User: The target is restriction endonuclease subunit S from Pleurocapsales, possibly just one domain of it, and the binder is an antibody Fv.

Target sequence: MGIPSEIQYIIERLNIELDYIQEQTQHGLGILKPLLNRFPNNNLLVQFYGYLNNSLFVVDVYKRRIQIIIELLQQENLSSEEIQATGEELSNLQGKTIESKIGLENIIQRLEALL

Starting design: VH: QVQLQQSGAELVKPGASVKLSCKASGYGFTLYEMYWVKQRPGQGLEWIGEIDPEDGGTNFNEKFKSKATLTVDKSSSTAYMQLSSLTSEDSAVYYCTRGQPPLYWGQGTLVTVSA VL: DIQMTQSPASLSVSVGETVTITCRASENISNFLAWYQQKQGKSPQLLVYANLPDNDGVPSRFSGSGSGTQYSLKINSLQSEDFGSYYCQHVFVYTYTFGGGTKLEIK

Computed backbone of the complex, before any changes:
Amino acid sequence: MGIPSEIQYIIERLNIELDYIQEQTQHGLGILKPLLNRFPNNNLLVQFYGYLNNSLFVVDVYKRRIQIIIELLQQENLSSEEIQATGEELSNLQGKTIESKIGLENIIQRLEALL
Amino acid sequence: QVQLQQSGAELVKPGASVKLSCKASGYGFTLYEMYWVKQRPGQGLEWIGEIDPEDGGTNFNEKFKSKATLTVDKSSSTAYMQLSSLTSEDSAVYYCTRGQPPLYWGQGTLVTVSA
Amino acid sequence: DIQMTQSPASLSVSVGETVTITCRASENISNFLAWYQQKQGKSPQLLVYANLPDNDGVPSRFSGSGSGTQYSLKINSLQSEDFGSYYCQHVFVYTYTFGGGTKLEIK
């Protein structure tokens, strides 16, 4: 019943980053919602709202994928090929999470500039 | 493995109050708002309101603003809805759902108001 | 609050038919609209969430469309498991009201 330590570190880091994304997205929505309520047809604000809502959905999807991987890795008789596949999936999630974080930080910075 | 476990069915008299609970697990309780939804027998869904577990801030559908009170207990990861001055119109199933996107729903609590 | 008007209230249709359910918002909601399926005695399930890049786990026969104040859910080639109730909900900014629902009965 042991998850390889390299995989465990990736999972821990991913969860920290996903929590950060969730927290920053809620912060952005706090700024954005009053503005969008006042200017509901502003195309830029609408696009930001779309991005922020997508970020919340992505957090949920990635956390579910990580949980599936954790449950798989706790099984007995897992082949080295199956372990390698989980590492590859986690690497892919890492890359997508970093990309999402960069886009989110850009939007937050732009929203904060409007205050 | 997000789960929202709601309290059991209630049979109450008109004029009384009832307090329904929704215990959350499988995610950071303060990271998402909790929504409450009403469904009368054979009727549609009505959005009652939401609570932000971080600061207790609420927003309500105007129809329910004087009927429902939303609270949270962070230490038990539990959201509550109190319904006051019950009438037969309050007989319904009440759901909690984790806020946007509402992918996760509780099982519902049946409230029956009967003399 | 933004009001959501959903029609029809009920439909009786056969397996294999195509169904369209409509939803009108009292104000522009910029395509921020969700659709739910609810089977008898169960909690609602999200079918379509606008502006999601991916609708994993939803059969391709379900599709949402619309803009501004007018929206539709289309179900192509109805299956026997599609019976139940359908609801729209706006998810734009504040006060996320539902449409009145559509009961879909399979003949």

How does it sit?

Reply: All structures and outcomes here are computed, with no experimental measurements behind them. Numbering runs sequentially along each chain.

The Fv lies across a mostly helical surface. Heavy Leu31 and Tyr32 meet target Gln22, heavy Arg98 forms a salt bridge with target Asp60, and heavy Pro101 rests against target Leu56 and Phe57. Light Phe32 covers target Tyr49 and Gly50, while light CDR3 reaches target Lys33, Leu36, Asn37 and Tyr49.

User: What happens in the first trial, heavy Y104R with light S30G + Y94T?

Reply: It is inferior to the starting design by the score. Light Tyr94 lies against target Lys33 and Asn37, whereas the shorter threonine only grazes Asn37. Light Gly30 gives up serine's contact with target Val46, and heavy Arg104 finds no stable partner. Lost packing may explain the decline, so the starting design remains the current lead.

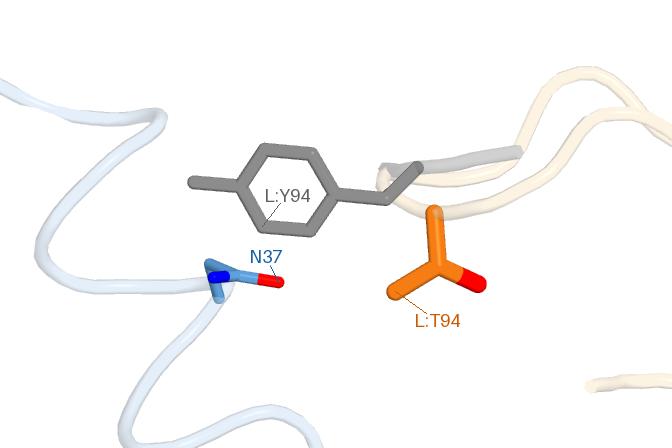
Light Y94T near target Asn37, with the old binder laid onto the new pose, the old side chain gray, the new one orange and target residues blue. Dashes in these pictures mark polar contacts in a single prediction; the text counts only contacts that most of the models share.

User: And heavy Y104H with light Y49W + V91L?

Reply: This is predicted to be neutral, and the lead stands. Heavy His104 gains a hydrogen bond to target Asp60. In the light framework, Trp49 trades tyrosine's hydrogen bond to target Asn53 for contact with target Phe57. Light Leu91 keeps the bond to target Tyr49, which uses the backbone. Gains and losses may cancel.

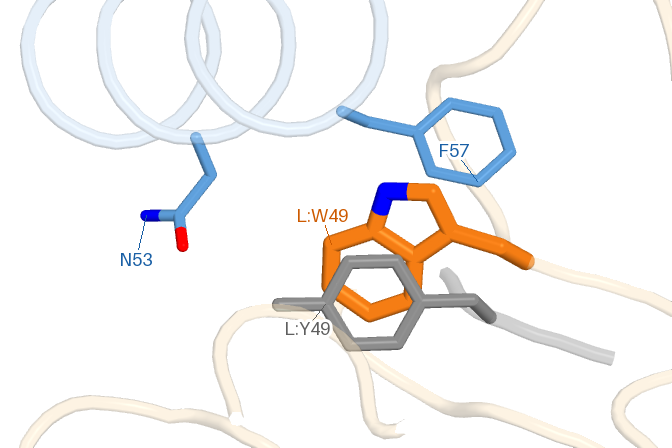
Light Y49W beside target Asn53 and Phe57.

User: What about light N28D + F32L + L52Y?

Reply: These replacements are predicted to diminish binding. Light Asp28 loses the hydrogen bond to target Asn41. Light Leu32 still touches target Gly50 but no longer Tyr49, suggesting that the broad phenylalanine ring fits better. Light Tyr52 meets target Asn54, giving up leucine's hydrophobic contact with Phe57.

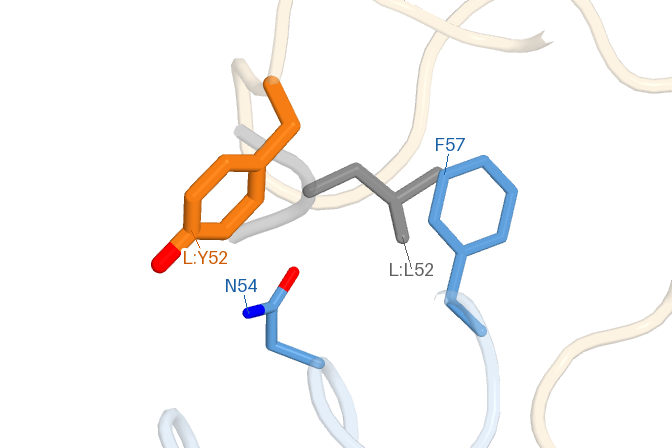
Light L52Y beside target Asn54 and Phe57.

User: How does heavy R98Q + Q100E with light Y94R fare?

Reply: It is far inferior by the score, and no reliable pose emerges. In the lead, heavy Arg98 pairs with target Asp60, heavy Gln100 hydrogen-bonds to target Tyr49, and light Tyr94 contacts target Lys33. Glutamine cannot form that salt bridge, and arginine could repel the lysine, but these explanations are inferences.

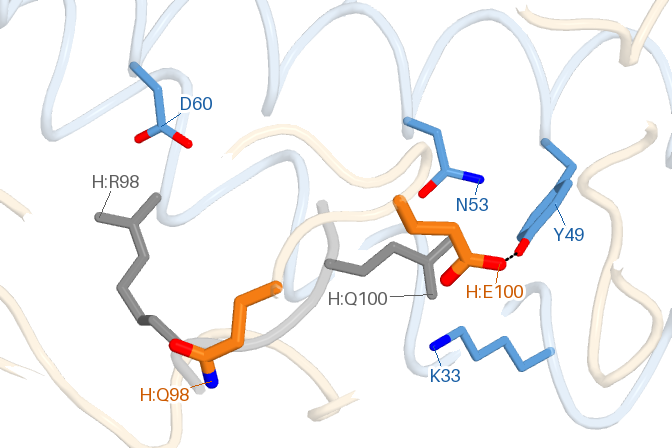
Heavy Q100E + R98Q with target Lys33, Tyr49, Asn53 and Asp60.

User: Next is heavy L31Y + P101A with light F32M.

Reply: The combination is predicted to be deleterious. Heavy Tyr31 keeps the backbone bond to target Gln26 but loses the one to Gln22. Heavy Ala101 retains target Phe57 without reaching Leu56, and light Met32 leaves target Tyr49 and Gly50 for Asn53. New contacts elsewhere apparently do not compensate.

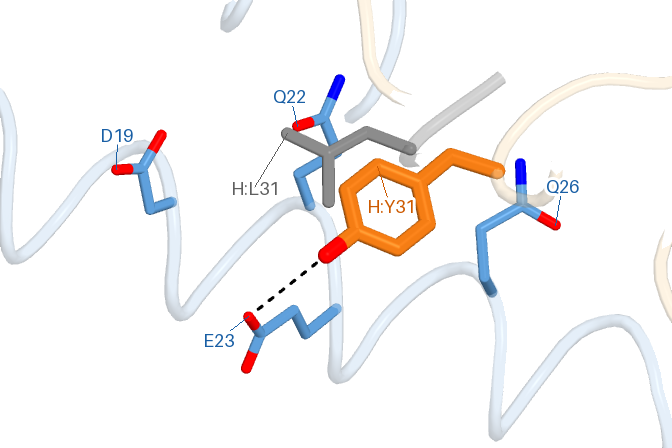
Heavy L31Y among target Asp19, Gln22, Glu23 and Gln26.

User: What does heavy L31G + Y32K with light Y94F do?

Reply: It is predicted to diminish binding. Heavy Lys32 adds a salt bridge to target Asp60 and a hydrogen bond to Gln22, and light Phe94 preserves tyrosine's contacts. However, heavy Gly31 has no side chain to lay against target Gln22 and Glu23, and light Leu52 loses target Phe57. Those losses may outweigh the new charge pair.

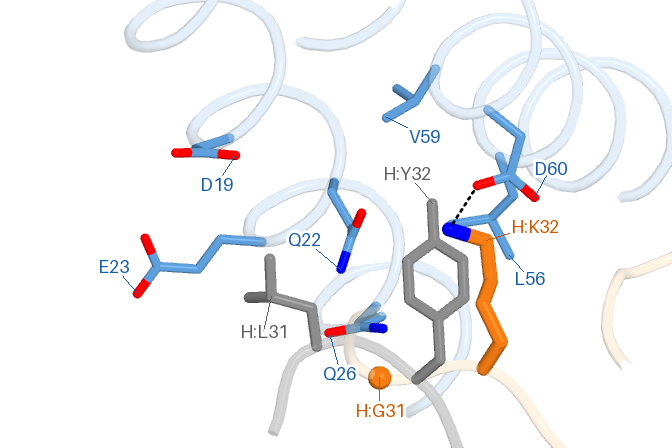
Heavy Y32K + L31G with nearby target residues, including Gln22, Glu23, Leu56 and Asp60.

User: And heavy L31F with light S30N + F32L?

Reply: By the score, this is inferior to the current lead. Light Asn30 touches target Val46 as serine does. Heavy Phe31 loses target Glu23 and the backbone bond to Gln22, while light Leu32 again misses target Tyr49. Either loss could be responsible.

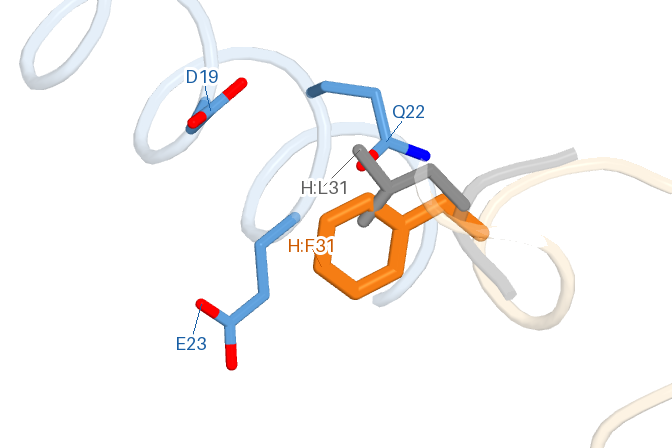
Heavy L31F near target Asp19, Gln22 and Glu23.

User: What comes of heavy Y32V + Y104W with light N51V?

Reply: The predicted effect is neutral. Heavy Val32 keeps target Gln22 but falls short of Leu56. The large heavy Trp104 settles against target Arg64, which tyrosine only brushes, perhaps offsetting that loss. Light position 51 has no lasting target contact with either residue.

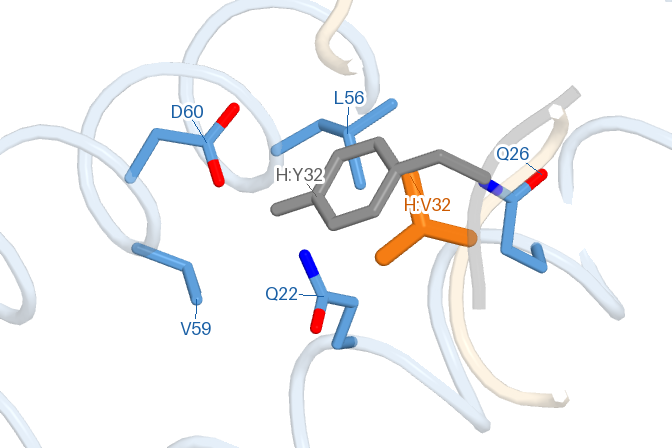
Heavy Y32V with surrounding target residues, including Gln22 and Leu56.

User: How about heavy L31Y + L103E with light Y96S?

Reply: It is about level with the lead by the score. Heavy Tyr31 lies against target Gln22 and Gln26 without the backbone bonds, heavy Glu103 largely gives up leucine's contact with target Phe57, and light Ser96 loses the hydrogen bond to target Lys33. Light Val93 gains contact with target Tyr49, but the contacts do not really explain why the losses are tolerated.

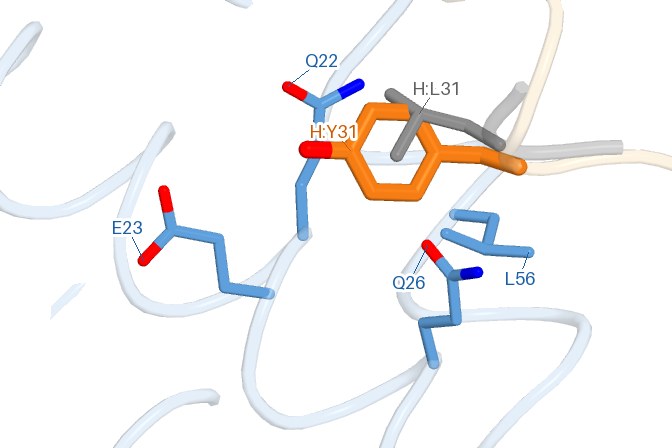
Heavy L31Y near target Gln22, Glu23, Gln26 and Leu56, with the old binder laid onto the new pose.

User: What about light F32T + Y49M + P53T?

Reply: This trial is predicted to be deleterious. The small light Thr32 abandons target Tyr49 and Gly50 and only skims Val46. Light Met49 lacks tyrosine's hydroxyl and loses the bond to target Asn53. Light position 53 stays clear of the target, so the two lost rings are the likelier cause.

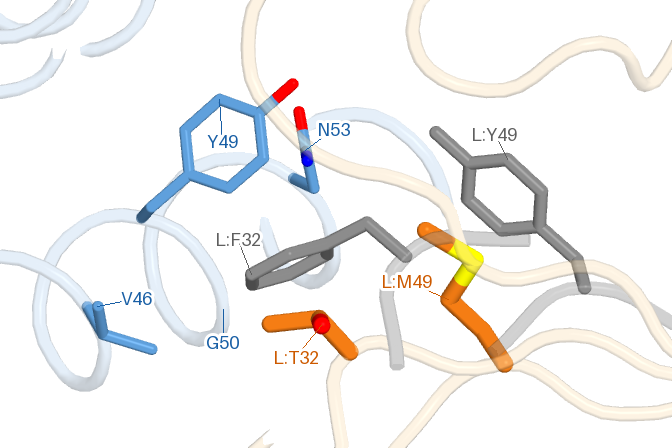
Light F32T + Y49M with target Val46, Tyr49, Gly50 and Asn53.

User: And heavy R98K + L103D with light F92G?

Reply: It is predicted to diminish binding sharply, and the pose becomes too uncertain to read. Light Gly92 removes a ring that contacts target Leu36, Pro40 and Tyr49. Heavy Asp103 puts a charge where leucine meets target Phe57. Heavy Lys98 stays positive but may not reproduce arginine's pairing with target Asp60. Their effects cannot be separated.

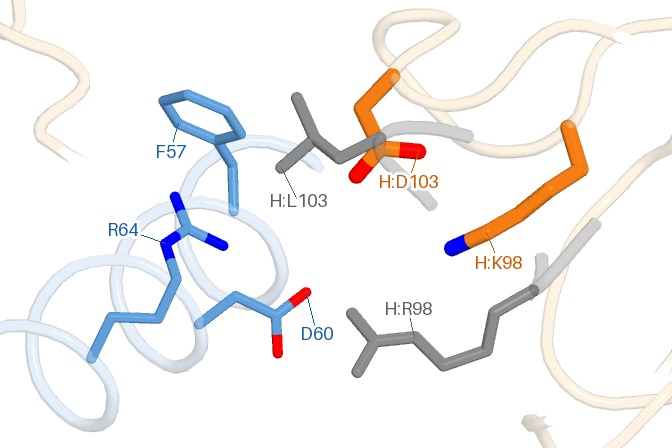
Heavy L103D + R98K with target Phe57, Asp60 and Arg64.

User: Next comes heavy L31N + Y104N with light V93K.

Reply: The result is inferior by the score. Heavy Asn31 hydrogen-bonds to target Gln22 but loses Glu23, and heavy Asn104 stays marginal. Light Val93 contacts target Lys33 and Leu36 and makes backbone bonds to Lys33 and Tyr49. Lysine there gives these up for target Val46, possibly repelled by Lys33.

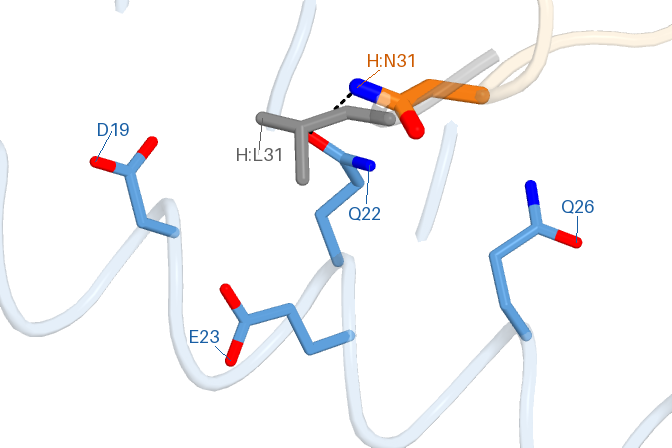
Heavy L31N among target Asp19, Gln22, Glu23 and Gln26.

User: What does heavy Q100H with light D54L + V93P do?

Reply: It is predicted to boost binding and becomes the current lead. Where heavy Gln100 hydrogen-bonds to target Tyr49, histidine fits its ring against target Tyr49, Asn53 and Leu56 and bonds to Asn53. Light Pro93 loses valine's backbone bonds but nestles against target Lys33 and Tyr49, perhaps stiffening the loop. Light Leu54, like the aspartate, only grazes target Phe57. Heavy Glu50 also gains a salt bridge to target Lys33. No single replacement can be credited.

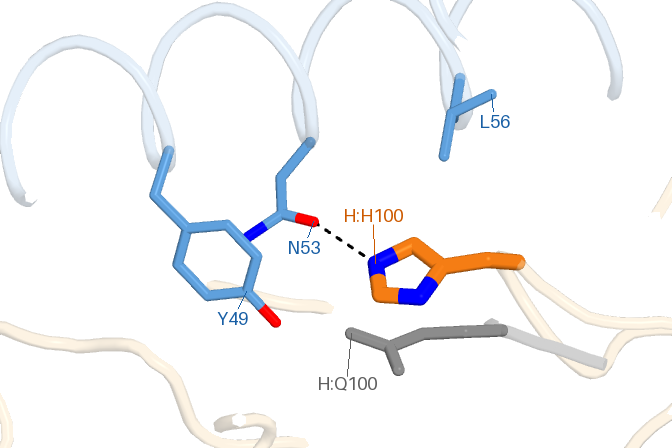
Heavy Q100H with target Tyr49, Asn53 and Leu56.

User: From that lead, what about heavy Y35F with light Y94L + Y96V?

Reply: This is predicted to be strongly deleterious. Light Leu94 keeps target Asn37 but loses Lys33. Heavy Tyr35 and light Tyr96 touch that lysine only faintly, and their replacements make no lasting contact. Together, the three tyrosines may enclose it more effectively than their separate contacts suggest.

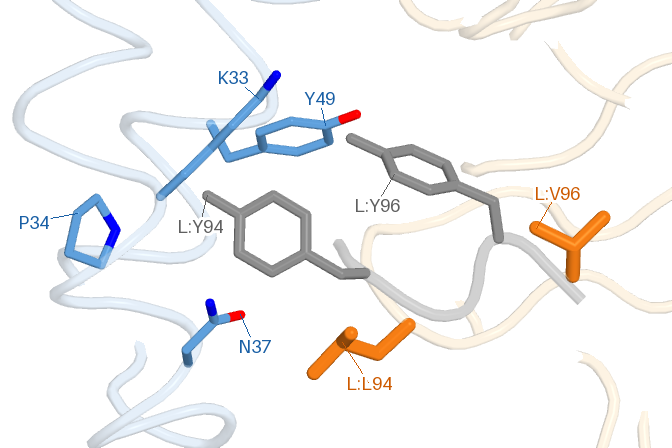
Light Y94L + Y96V with target Lys33, Pro34, Asn37 and Tyr49.

User: And light F32L + L52N + P93V?

Reply: It is far inferior to the current lead by the score. Light Leu32 keeps target Tyr49 and Gly50 this time but loses Val46. Light Asn52 hydrogen-bonds to target Asn54 while giving up Phe57. Restored light Val93 loses target Lys33 and only brushes Tyr49. Looser hydrophobic packing is a plausible cause.

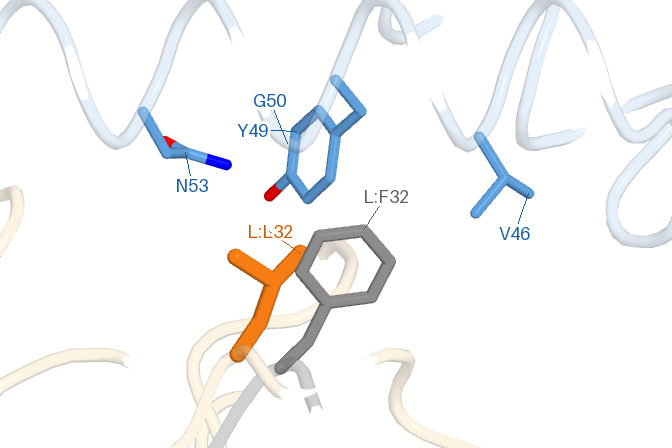
Light F32L with target Val46, Tyr49, Gly50 and Asn53.

User: How does heavy L103N with light S30N + P53G fare?

Reply: It is predicted to be beneficial and takes over as the lead. Heavy Leu103 now lies against target Asp60, and asparagine's amide turns that mismatch into a hydrogen bond. Light Asn30 contacts target Val46 more firmly than serine. Light Gly53 gives up most of proline's contact with target Phe57, while light Tyr49 regains its bond to target Asn53. Better polar pairing may account for the gain.

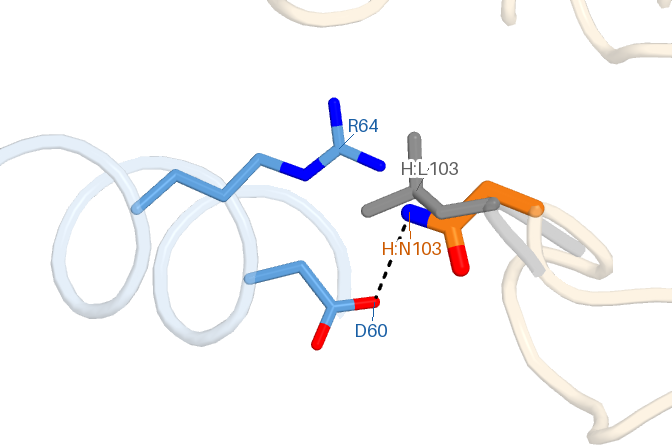
Heavy L103N with target Asp60 and Arg64.

User: Which design is best overall?

Reply: The one carrying heavy Q100H + L103N and light S30N + P53G + D54L + V93P. It is far superior to the start by the score, with a confidently predicted interface.

Final design: VH: QVQLQQSGAELVKPGASVKLSCKASGYGFTLYEMYWVKQRPGQGLEWIGEIDPEDGGTNFNEKFKSKATLTVDKSSSTAYMQLSSLTSEDSAVYYCTRGHPPNYWGQGTLVTVSA VL: DIQMTQSPASLSVSVGETVTITCRASENINNFLAWYQQKQGKSPQLLVYANLGLNDGVPSRFSGSGSGTQYSLKINSLQSEDFGSYYCQHVFPYTYTFGGGTKLEIK

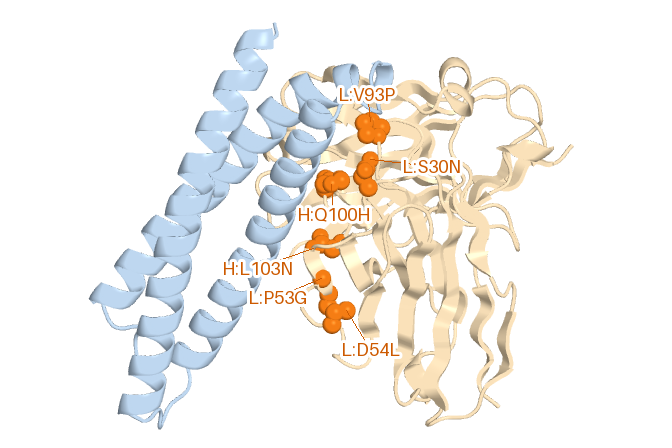
The final complex, with the target pale blue, the binder pale orange and side chains that differ from the start as orange spheres.

User: What does this target want from a binder?

Reply: The predictions favor rings around target Val46, Tyr49 and Gly50, supplied by light Phe32, Phe92 and Pro93. Target Leu56 and Phe57 suit nonpolar partners such as heavy Pro101 and light Leu52. Heavy His100 and light Tyr49 combine ring contact with hydrogen bonds to target Asn53, and heavy Leu31 suits the edge near target Gln22.

Charged target residues are best met with complementary groups: heavy Arg98 and Asn103 for Asp60, light Asp56 and heavy Tyr104 for Arg64, and heavy Glu33 and Glu50 for Lys33, flanked by light Tyr94 and Tyr96.

The predictions disfavor replacing light Phe32 or heavy Arg98, stripping several tyrosines from around target Lys33, and placing positive charge beside it. Since every trial combines replacements, these preferences remain inferences about individual positions.